The target is the anti-sigma factor antagonist from Clostridia.

Target sequence: MLNIEKITEDGVLTVLLDGKLDTGTTPELSAAVENDAETAEKIIIDMENLKYISSAGLRLLLSLHKKMMPKEGLIIKNVNETNMEIFEFTGFADILNIE

Starting nanobody (VHH), numbered sequentially along the chain: QVQLQESGGGLVQAGGSLRLSCAASERTEDFGVMGWFRQGPGKEREFAAAIRVIGGRTYYADSVKGRFTISRDNDKNTVYLQMNSLKPDDTAVYYCAATDDLIVRGIGNEKYYEYWGQGTQVTVSS

Co-folded model of the target and the binder:
């Protein structure tokens, strides 16, 4: 189960994730942000309530990272300890902008 | 169907060098981890080296650290194993392996690798 909340302000898309970003829910996030990502100058992914991220979720974050590179970028916020460990050993912490 | 094909094996004198290549039928950026395993005469297959596609972090078995270097060329869908200072104990069939999974904790454990090549023989003579 994944709940997705979107807030758009001044060209910044903020996405609040609650639940799990896995093989089953990653398509829901992809669909939810597809059009907004085209017009946003910056994307913030708030992971405060995200319990888990899978390989599918990581691949979507990488895709968004690449899409936002020519703009103001993708920022990942409020990563819990479990998910930060995943980012670190997979190498994503070296690529993603994590605040 | 994912296909991995090794090349570059052969006979080399101790102290010499070889470079192995592993060509993938898919783009290497579509994998999570790619690596090399080897099986010497009368031995079990063992981990040699791996590289995470994201970030490029590399891992080596203690027996090859400082002598072997794994790298990849995204444009050619190829992973390389540069083997320097070769010893007779490095004689083995070398297998290329890969997995789609980005979250592999036991990177040296062959059970986590889904795709395997046919192997290429490396023989190091004294």
């Amino acid at each position: 189960m994944l709940n997705i909340e979107k807030i758009t302000e001044d060209g910044v898309l903020t996405v609040l994730l609650d639940g799990k970003l896995d093989t089953g829910t990653t398509p829901e996030l992809s669909a939810a942000v597809e059009n907004d990502a085209e017009t946003a100058e910056k994307i913030i992914i708030d992971m405060e309530n995200l319990k888990y991220i899978s390989s599918a979720g990581l691949r979507l974050l990488l895709s968004l990272h690449k899409k936002m590179m020519p703009k103001e970028g993708l920022i990942i916020k409020n990563v819990n300890e479990t998910n930060m460990e995943i980012f670190e050993f997979t190498g994503f912490a070296d690529i993603l902008n994590i605040e | 169907q994912v296909q991995l094909q090794e090349s570059g094996g052969g006979l080399v004198q101790a102290g010499g060098s070889l470079r192995l290549s592993c060509a993938a039928s898919e783009r290497t950026e579509d994998f999570g981890v790619m690596g090399w395993f080897r099986q010497g005469p009368g031995k079990e297959r063992e981990f040699a080296a791996a590289i995470r596609v994201i970030g490029g972090r590399t891992y080596y078995a203690d027996s090859v650290k400082g002598r072997f270097t794994i790298s990849r060329d995204n444009d050619k869908n190829t992973v390389y194993l540069q083997m320097n200072s070769l010893k007779p104990d490095d004689t083995a069939v070398y297998y290329c392996a890969a997995t789609d999974d980005l979250i592999v904790r036991g990177i040296g454990n062959e059970k986590y690798y889904e795709y395997w090549g046919q192997g290429t023989q490396v023989t190091v003579s004294s």

All structures and binding outcomes here are computed predictions, not measurements.

## Candidate 1: D101→P + R105→M

Both mutations are in CDR3, where D101 hydrogen bonds to target S55 and R105 rests against target F89. With the pair installed, the nanobody is predicted to be a far inferior binder. No reliable binding pose emerges. Proline removes the hydrogen-bonding side chain and restricts the backbone, but either mutation could be responsible. The starting design remains the running best.

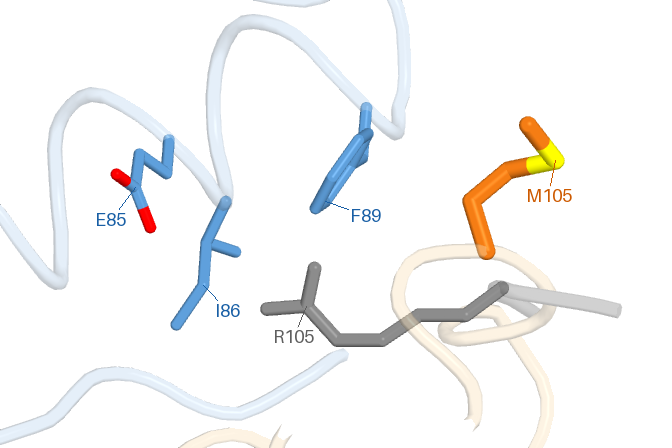
R105→M near target E85, I86 and F89, with the old side chain gray, the new one orange and target residues blue. These views use one predicted model apiece and draw its polar contacts as dashes; a bond that most other predictions lack is treated as absent in the text.

## Candidate 2: D101→S

This changes only the aspartate that bonds to target S55. In the D101→S variant, predicted recognition is far poorer than in the running best, and the binder cannot be placed with confidence. Serine can hydrogen bond too, so the position probably needs the reach or charge of aspartate.

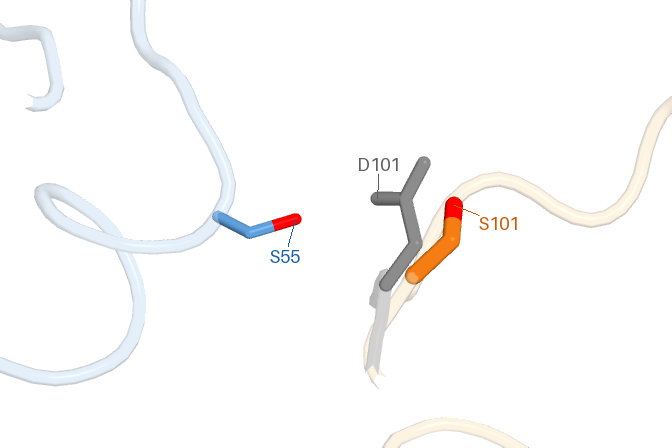
D101→S laid onto the earlier design's pose, beside target S55.

## Candidate 3: L102→F

L102 in CDR3 sits among target S55, L58, R59 and F92, with a backbone hydrogen bond to S55. Against the running best, L102→F is predicted to win on binding. Phenylalanine keeps the same partners, and its larger ring plausibly fills this mostly nonpolar site better. Binder I103 also gains packing against target S55, while binder R27 comes close to the like-charged target K66. This becomes the running best.

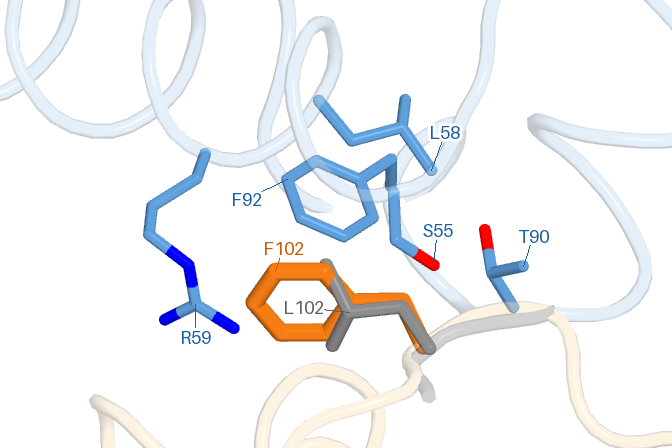
L102→F among target S55, L58, R59, T90 and F92.

## Candidate 4: R52→L + F102→L

R52 in CDR2 hydrogen bonds to the backbone of target F89 and lies against F89 and T90. Binder F102 occupies the site around target L58 and F92. With both leucines installed, the binder is expected to be far inferior, and its pose is uncertain. Leucine cannot make arginine's hydrogen bond, and the second mutation undoes the previous gain, so both may contribute.

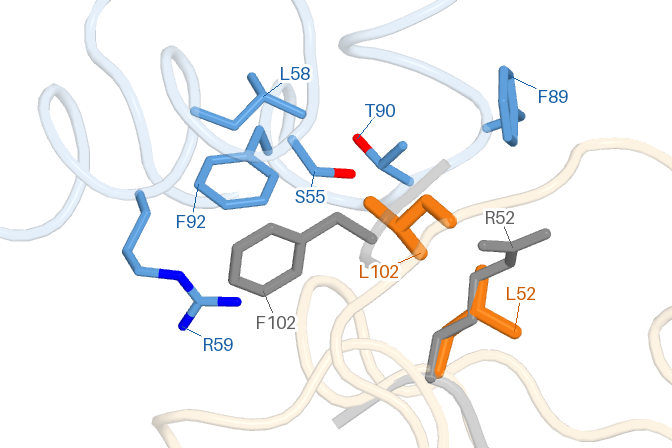
R52→L + F102→L laid onto the earlier design's pose, with target L58, F89, T90 and F92.

## Candidate 5: D101→I

A branched hydrophobic residue replaces the aspartate bonded to target S55. Computed recognition in this variant is far poorer than in the running best, with no dependable pose. Since serine and isoleucine both fail here, the carboxylate itself seems to matter.

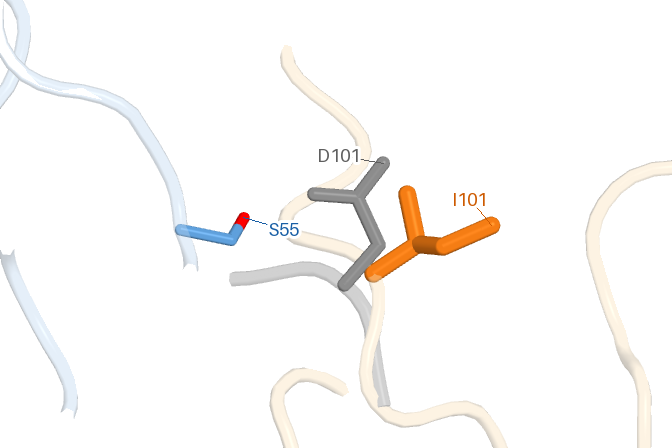
D101→I laid onto the earlier design's pose, beside target S55.

## Candidate 6: I103→F

I103 in CDR3 touches target S54, S55, L58, I86 and F89 and has a backbone hydrogen bond to S55. Against the running best, I103→F is predicted to lose heavily.

The ring reaches target T90 but gives up S55 and F89. Despite some new packing elsewhere, binder R52 loses its hydrogen bond to target F89, and binder R105 loses a salt bridge to target E85. The ring may be too bulky to fit without shifting its neighbours.

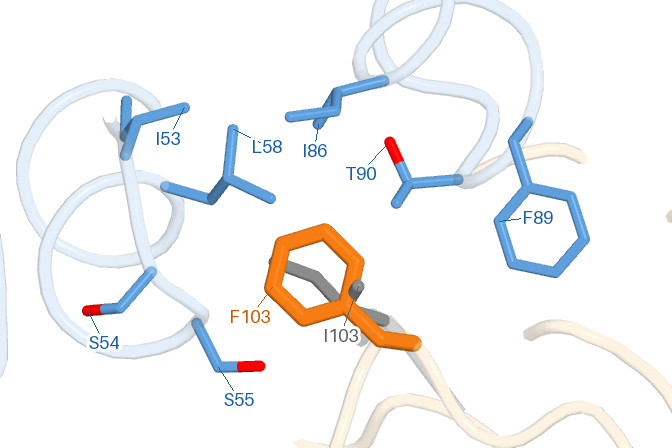
I103→F among target S54, S55, L58, I86, F89 and T90.

## Candidate 7: R105→Q

In the running best, R105 pairs with target E85 and leans on F89. With R105→Q installed, the binder is predicted to be roughly equivalent. Glutamine keeps the F89 contact without the salt bridge, which suggests that the charge pair adds little. The mutation is not carried forward.

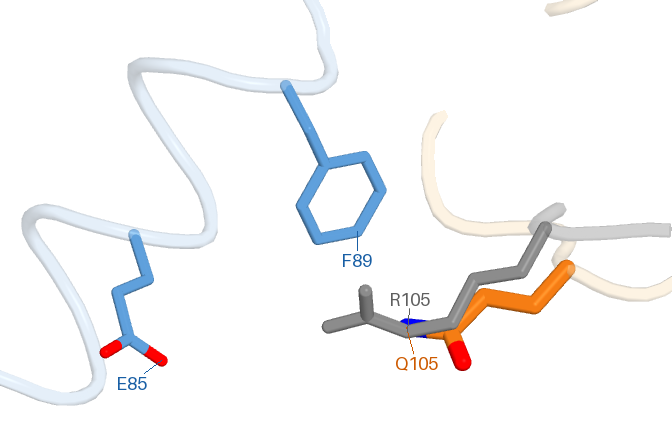
R105→Q beside target E85 and F89.

## Candidate 8: F102→Q

A polar amide replaces the ring lying against target S55, L58, R59 and F92. In this variant, modelled recognition is far poorer than in the running best, and no convincing complex forms. Phenylalanine beats leucine and glutamine fails, a pattern consistent with a need for hydrophobic bulk.

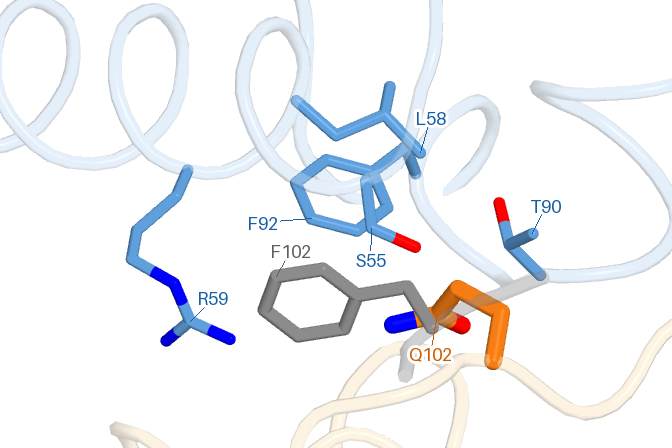
F102→Q laid onto the earlier design's pose, with target S55, L58, R59 and F92.

## Candidate 9: I103→Y

Tyrosine replaces the isoleucine nestled among target S54, S55, L58, I86 and F89. Against the running best, it loses by a wide margin on predicted binding. Y103 gains a hydrogen bond to the backbone of target I53 and touches T90, but loses the F89 contact and the backbone bond to S55. As with phenylalanine, size is the likely problem, and a new hydrogen bond does not make up for it.

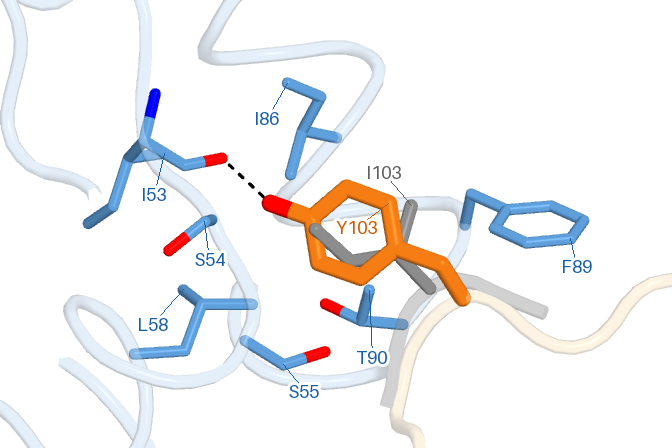
I103→Y among target I53, S55, L58, I86, F89 and T90.

## Candidate 10: F102→L + I103→R

Together, these CDR3 neighbours cover a patch that includes target S55, L58, I86, F89 and F92. With both mutations installed, the binder is predicted to be far inferior, and it has no reliable placement. Arginine brings length and charge to a seemingly tight, largely nonpolar site, though its effect cannot be separated from losing the F102 ring.

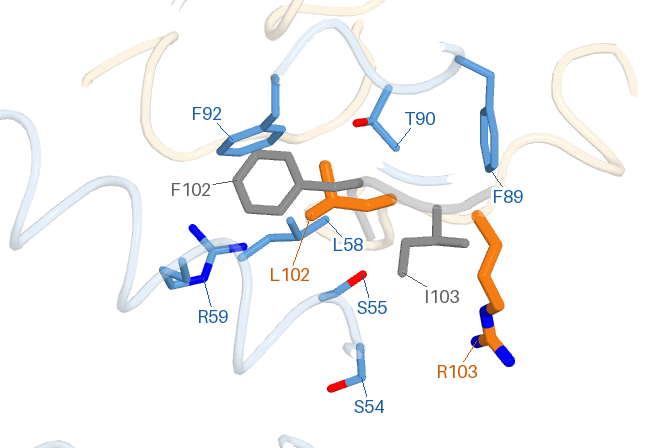
F102→L + I103→R laid onto the earlier design's pose, with target S55, L58, F89 and F92.

## Candidate 11: R52→N

This time the arginine that grips target F89 and T90 changes alone. Predicted recognition in the R52→N variant is far poorer than in the running best, and the pose is unresolved. Asparagine is polar, but probably too short to reproduce arginine's packing and its bond to the target backbone.

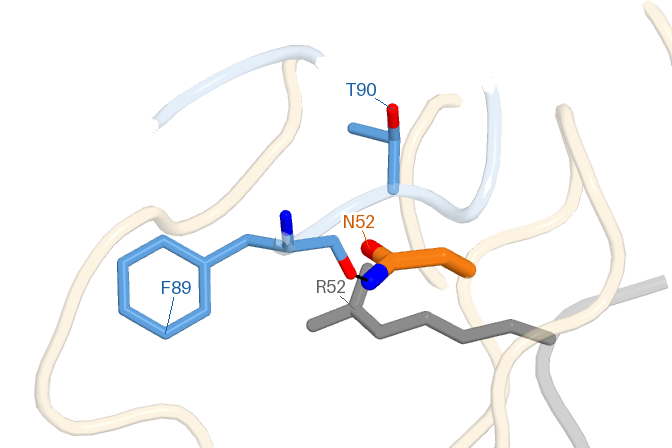
R52→N beside target F89 and T90.

## Candidate 12: D30→Y

D30 in CDR1 hydrogen bonds through its backbone to target R59. Against the running best, D30→Y likely ties on predicted binding. The backbone bond survives, tyrosine meets target L62, and binder I54 picks up target G91, while binder I103 loses packing against target S55. These changes may be minor or may cancel out. The running best keeps D30.

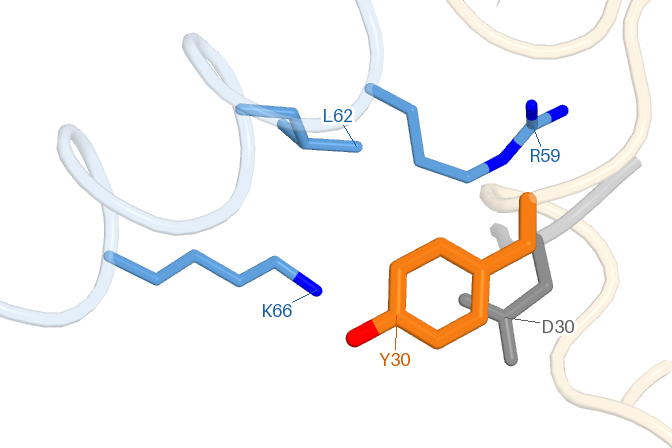
D30→Y near target R59, L62 and K66.

## Candidate 13: D30→E + R105→L

D30 has its backbone bond to target R59, while R105 contacts target E85 and F89. With this pair installed, the nanobody is predicted to be a superior binder.

E30 keeps the backbone bond and adds a salt bridge to target K66. Nearby, binder E29 moves its salt bridge from target K66 to R59, and binder R27 likewise trades its like-charge neighbour K66 for R59. L105 gives up target E85 but stays against F89. Glutamate's longer reach and leucine's nonpolar surface could each help, but neither is tested alone. Both join F102 in the running best.

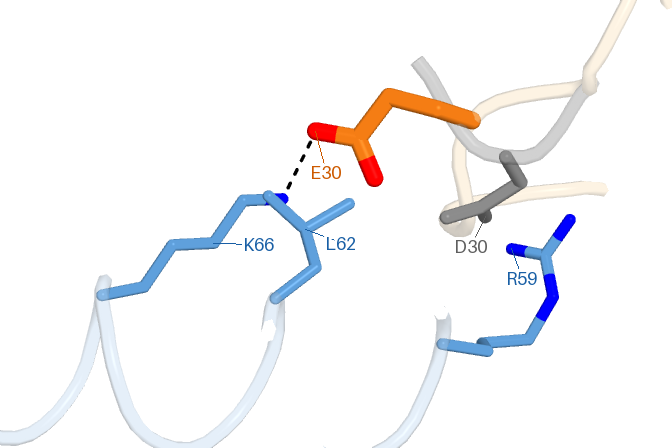
D30→E near target R59, L62 and K66.

## Candidate 14: I54→V

I54 in CDR2 lies on a hydrophobic patch formed by target L62, G91, F92 and I95. In the I54→V variant, computed recognition is about equal to that of the running best. The shorter valine loses only L62, so that contact appears dispensable. The running best keeps I54.

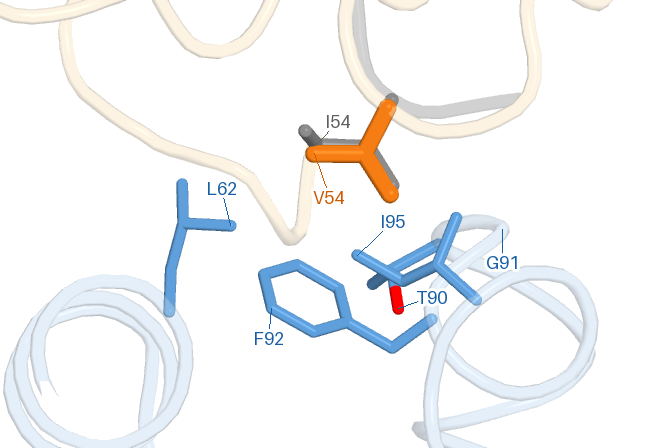
I54→V among target L62, G91, F92 and I95.

## Candidate 15: R52→Y + F102→L

In the running best's model, R52 rests on target F89, and F102 touches target S55, L58, R59, T90 and F92. Against that design, the pair is expected to lose badly on binding.

Y52 contacts target F89 and T90, while L102 keeps all the ring's partners except T90. Binder R57 and Y59 even gain hydrogen bonds to the target backbone, and R57 pairs with target D94. The contacts therefore do not explain so large a drop, although earlier candidates suggest that both mutations could be costly.

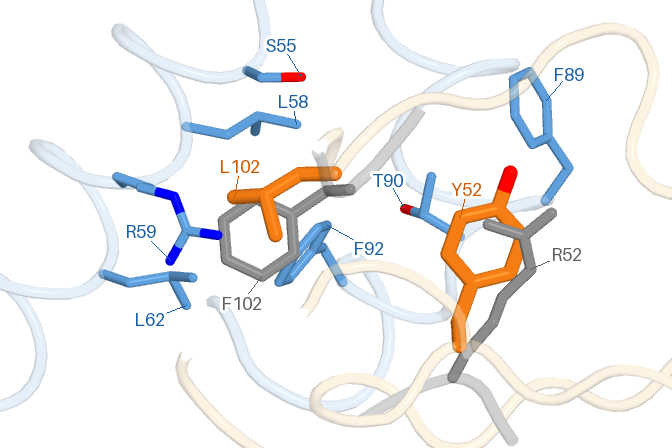
R52→Y + F102→L with target S55, L58, R59, F89, T90 and F92.

## Candidate 16: I54→F + L105→I

I54 touches target L62, G91, F92 and I95, and L105 touches target F89. With these mutations installed, the binder is predicted to be inferior. Both new residues keep the same partners, so the contacts offer no explanation. A poorer shape fit at either site is possible, and neither mutation is kept.

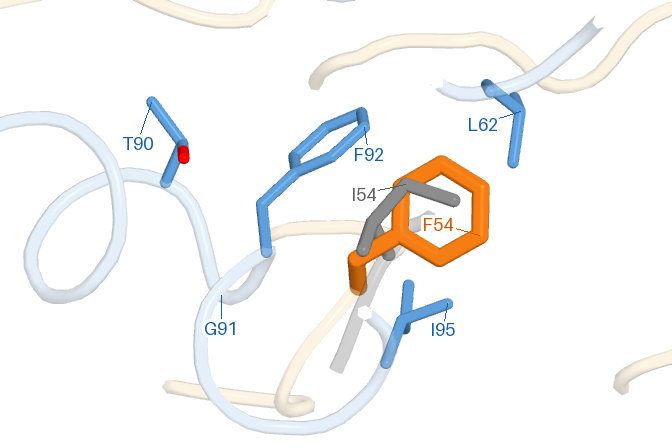
I54→F among target L62, G91, F92 and I95.

## Candidate 17: I103→T

In the running best, I103 contacts target S54, L58 and I86, with a backbone hydrogen bond to S55. In the I103→T variant, predicted recognition improves over the running best.

Threonine lies against target S55, F89 and T90 instead, and binder F102 no longer packs against S55 or T90. Threonine is branched like isoleucine but smaller, so it may let the loop settle more comfortably, which fits the poor results with large residues here. No hydrogen bond is seen for its hydroxyl. The mutation is kept.

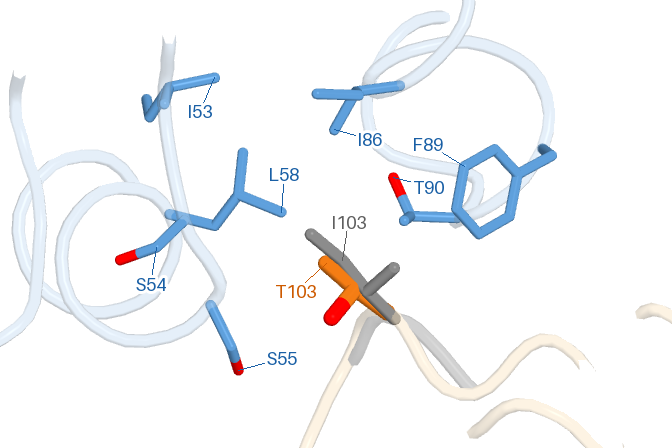
I103→T among target S54, S55, L58, I86, F89 and T90.

## What this target wants

The best design overall carries D30→E + L102→F + I103→T + R105→L. It is predicted to bind far better than the starting nanobody, and its interface is modelled with confidence.

Final sequence: QVQLQESGGGLVQAGGSLRLSCAASERTEEFGVMGWFRQGPGKEREFAAAIRVIGGRTYYADSVKGRFTISRDNDKNTVYLQMNSLKPDDTAVYYCAATDDFTVLGIGNEKYYEYWGQGTQVTVSS

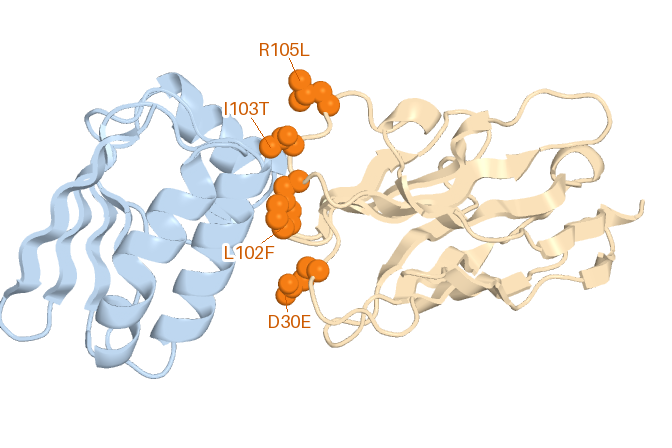
The whole final complex, with the target pale blue, the binder pale orange and the side chains that differ from the start as orange spheres.

The predictions favor an interface built around three adjacent CDR3 residues. Position 101 does best as aspartate, hydrogen bonded to target S55. Position 102 prefers a large hydrophobic side chain, with phenylalanine against target L58, R59 and F92. Position 103 prefers a compact one, with threonine the best tried. In CDR2, the predictions favor keeping R52, which spans target F89 and T90 and bonds to the F89 backbone.

Other positions look more forgiving. Isoleucine or valine suits position 54. E30, paired with target K66, and L105, against target F89, are favored as a combination.

The predictions argue against replacing D101 or R52, making position 102 smaller or polar, and putting an aromatic ring at 103. They also caution against judging a mutation by its new contacts alone, since variants that gain hydrogen bonds can still be predicted to bind far worse.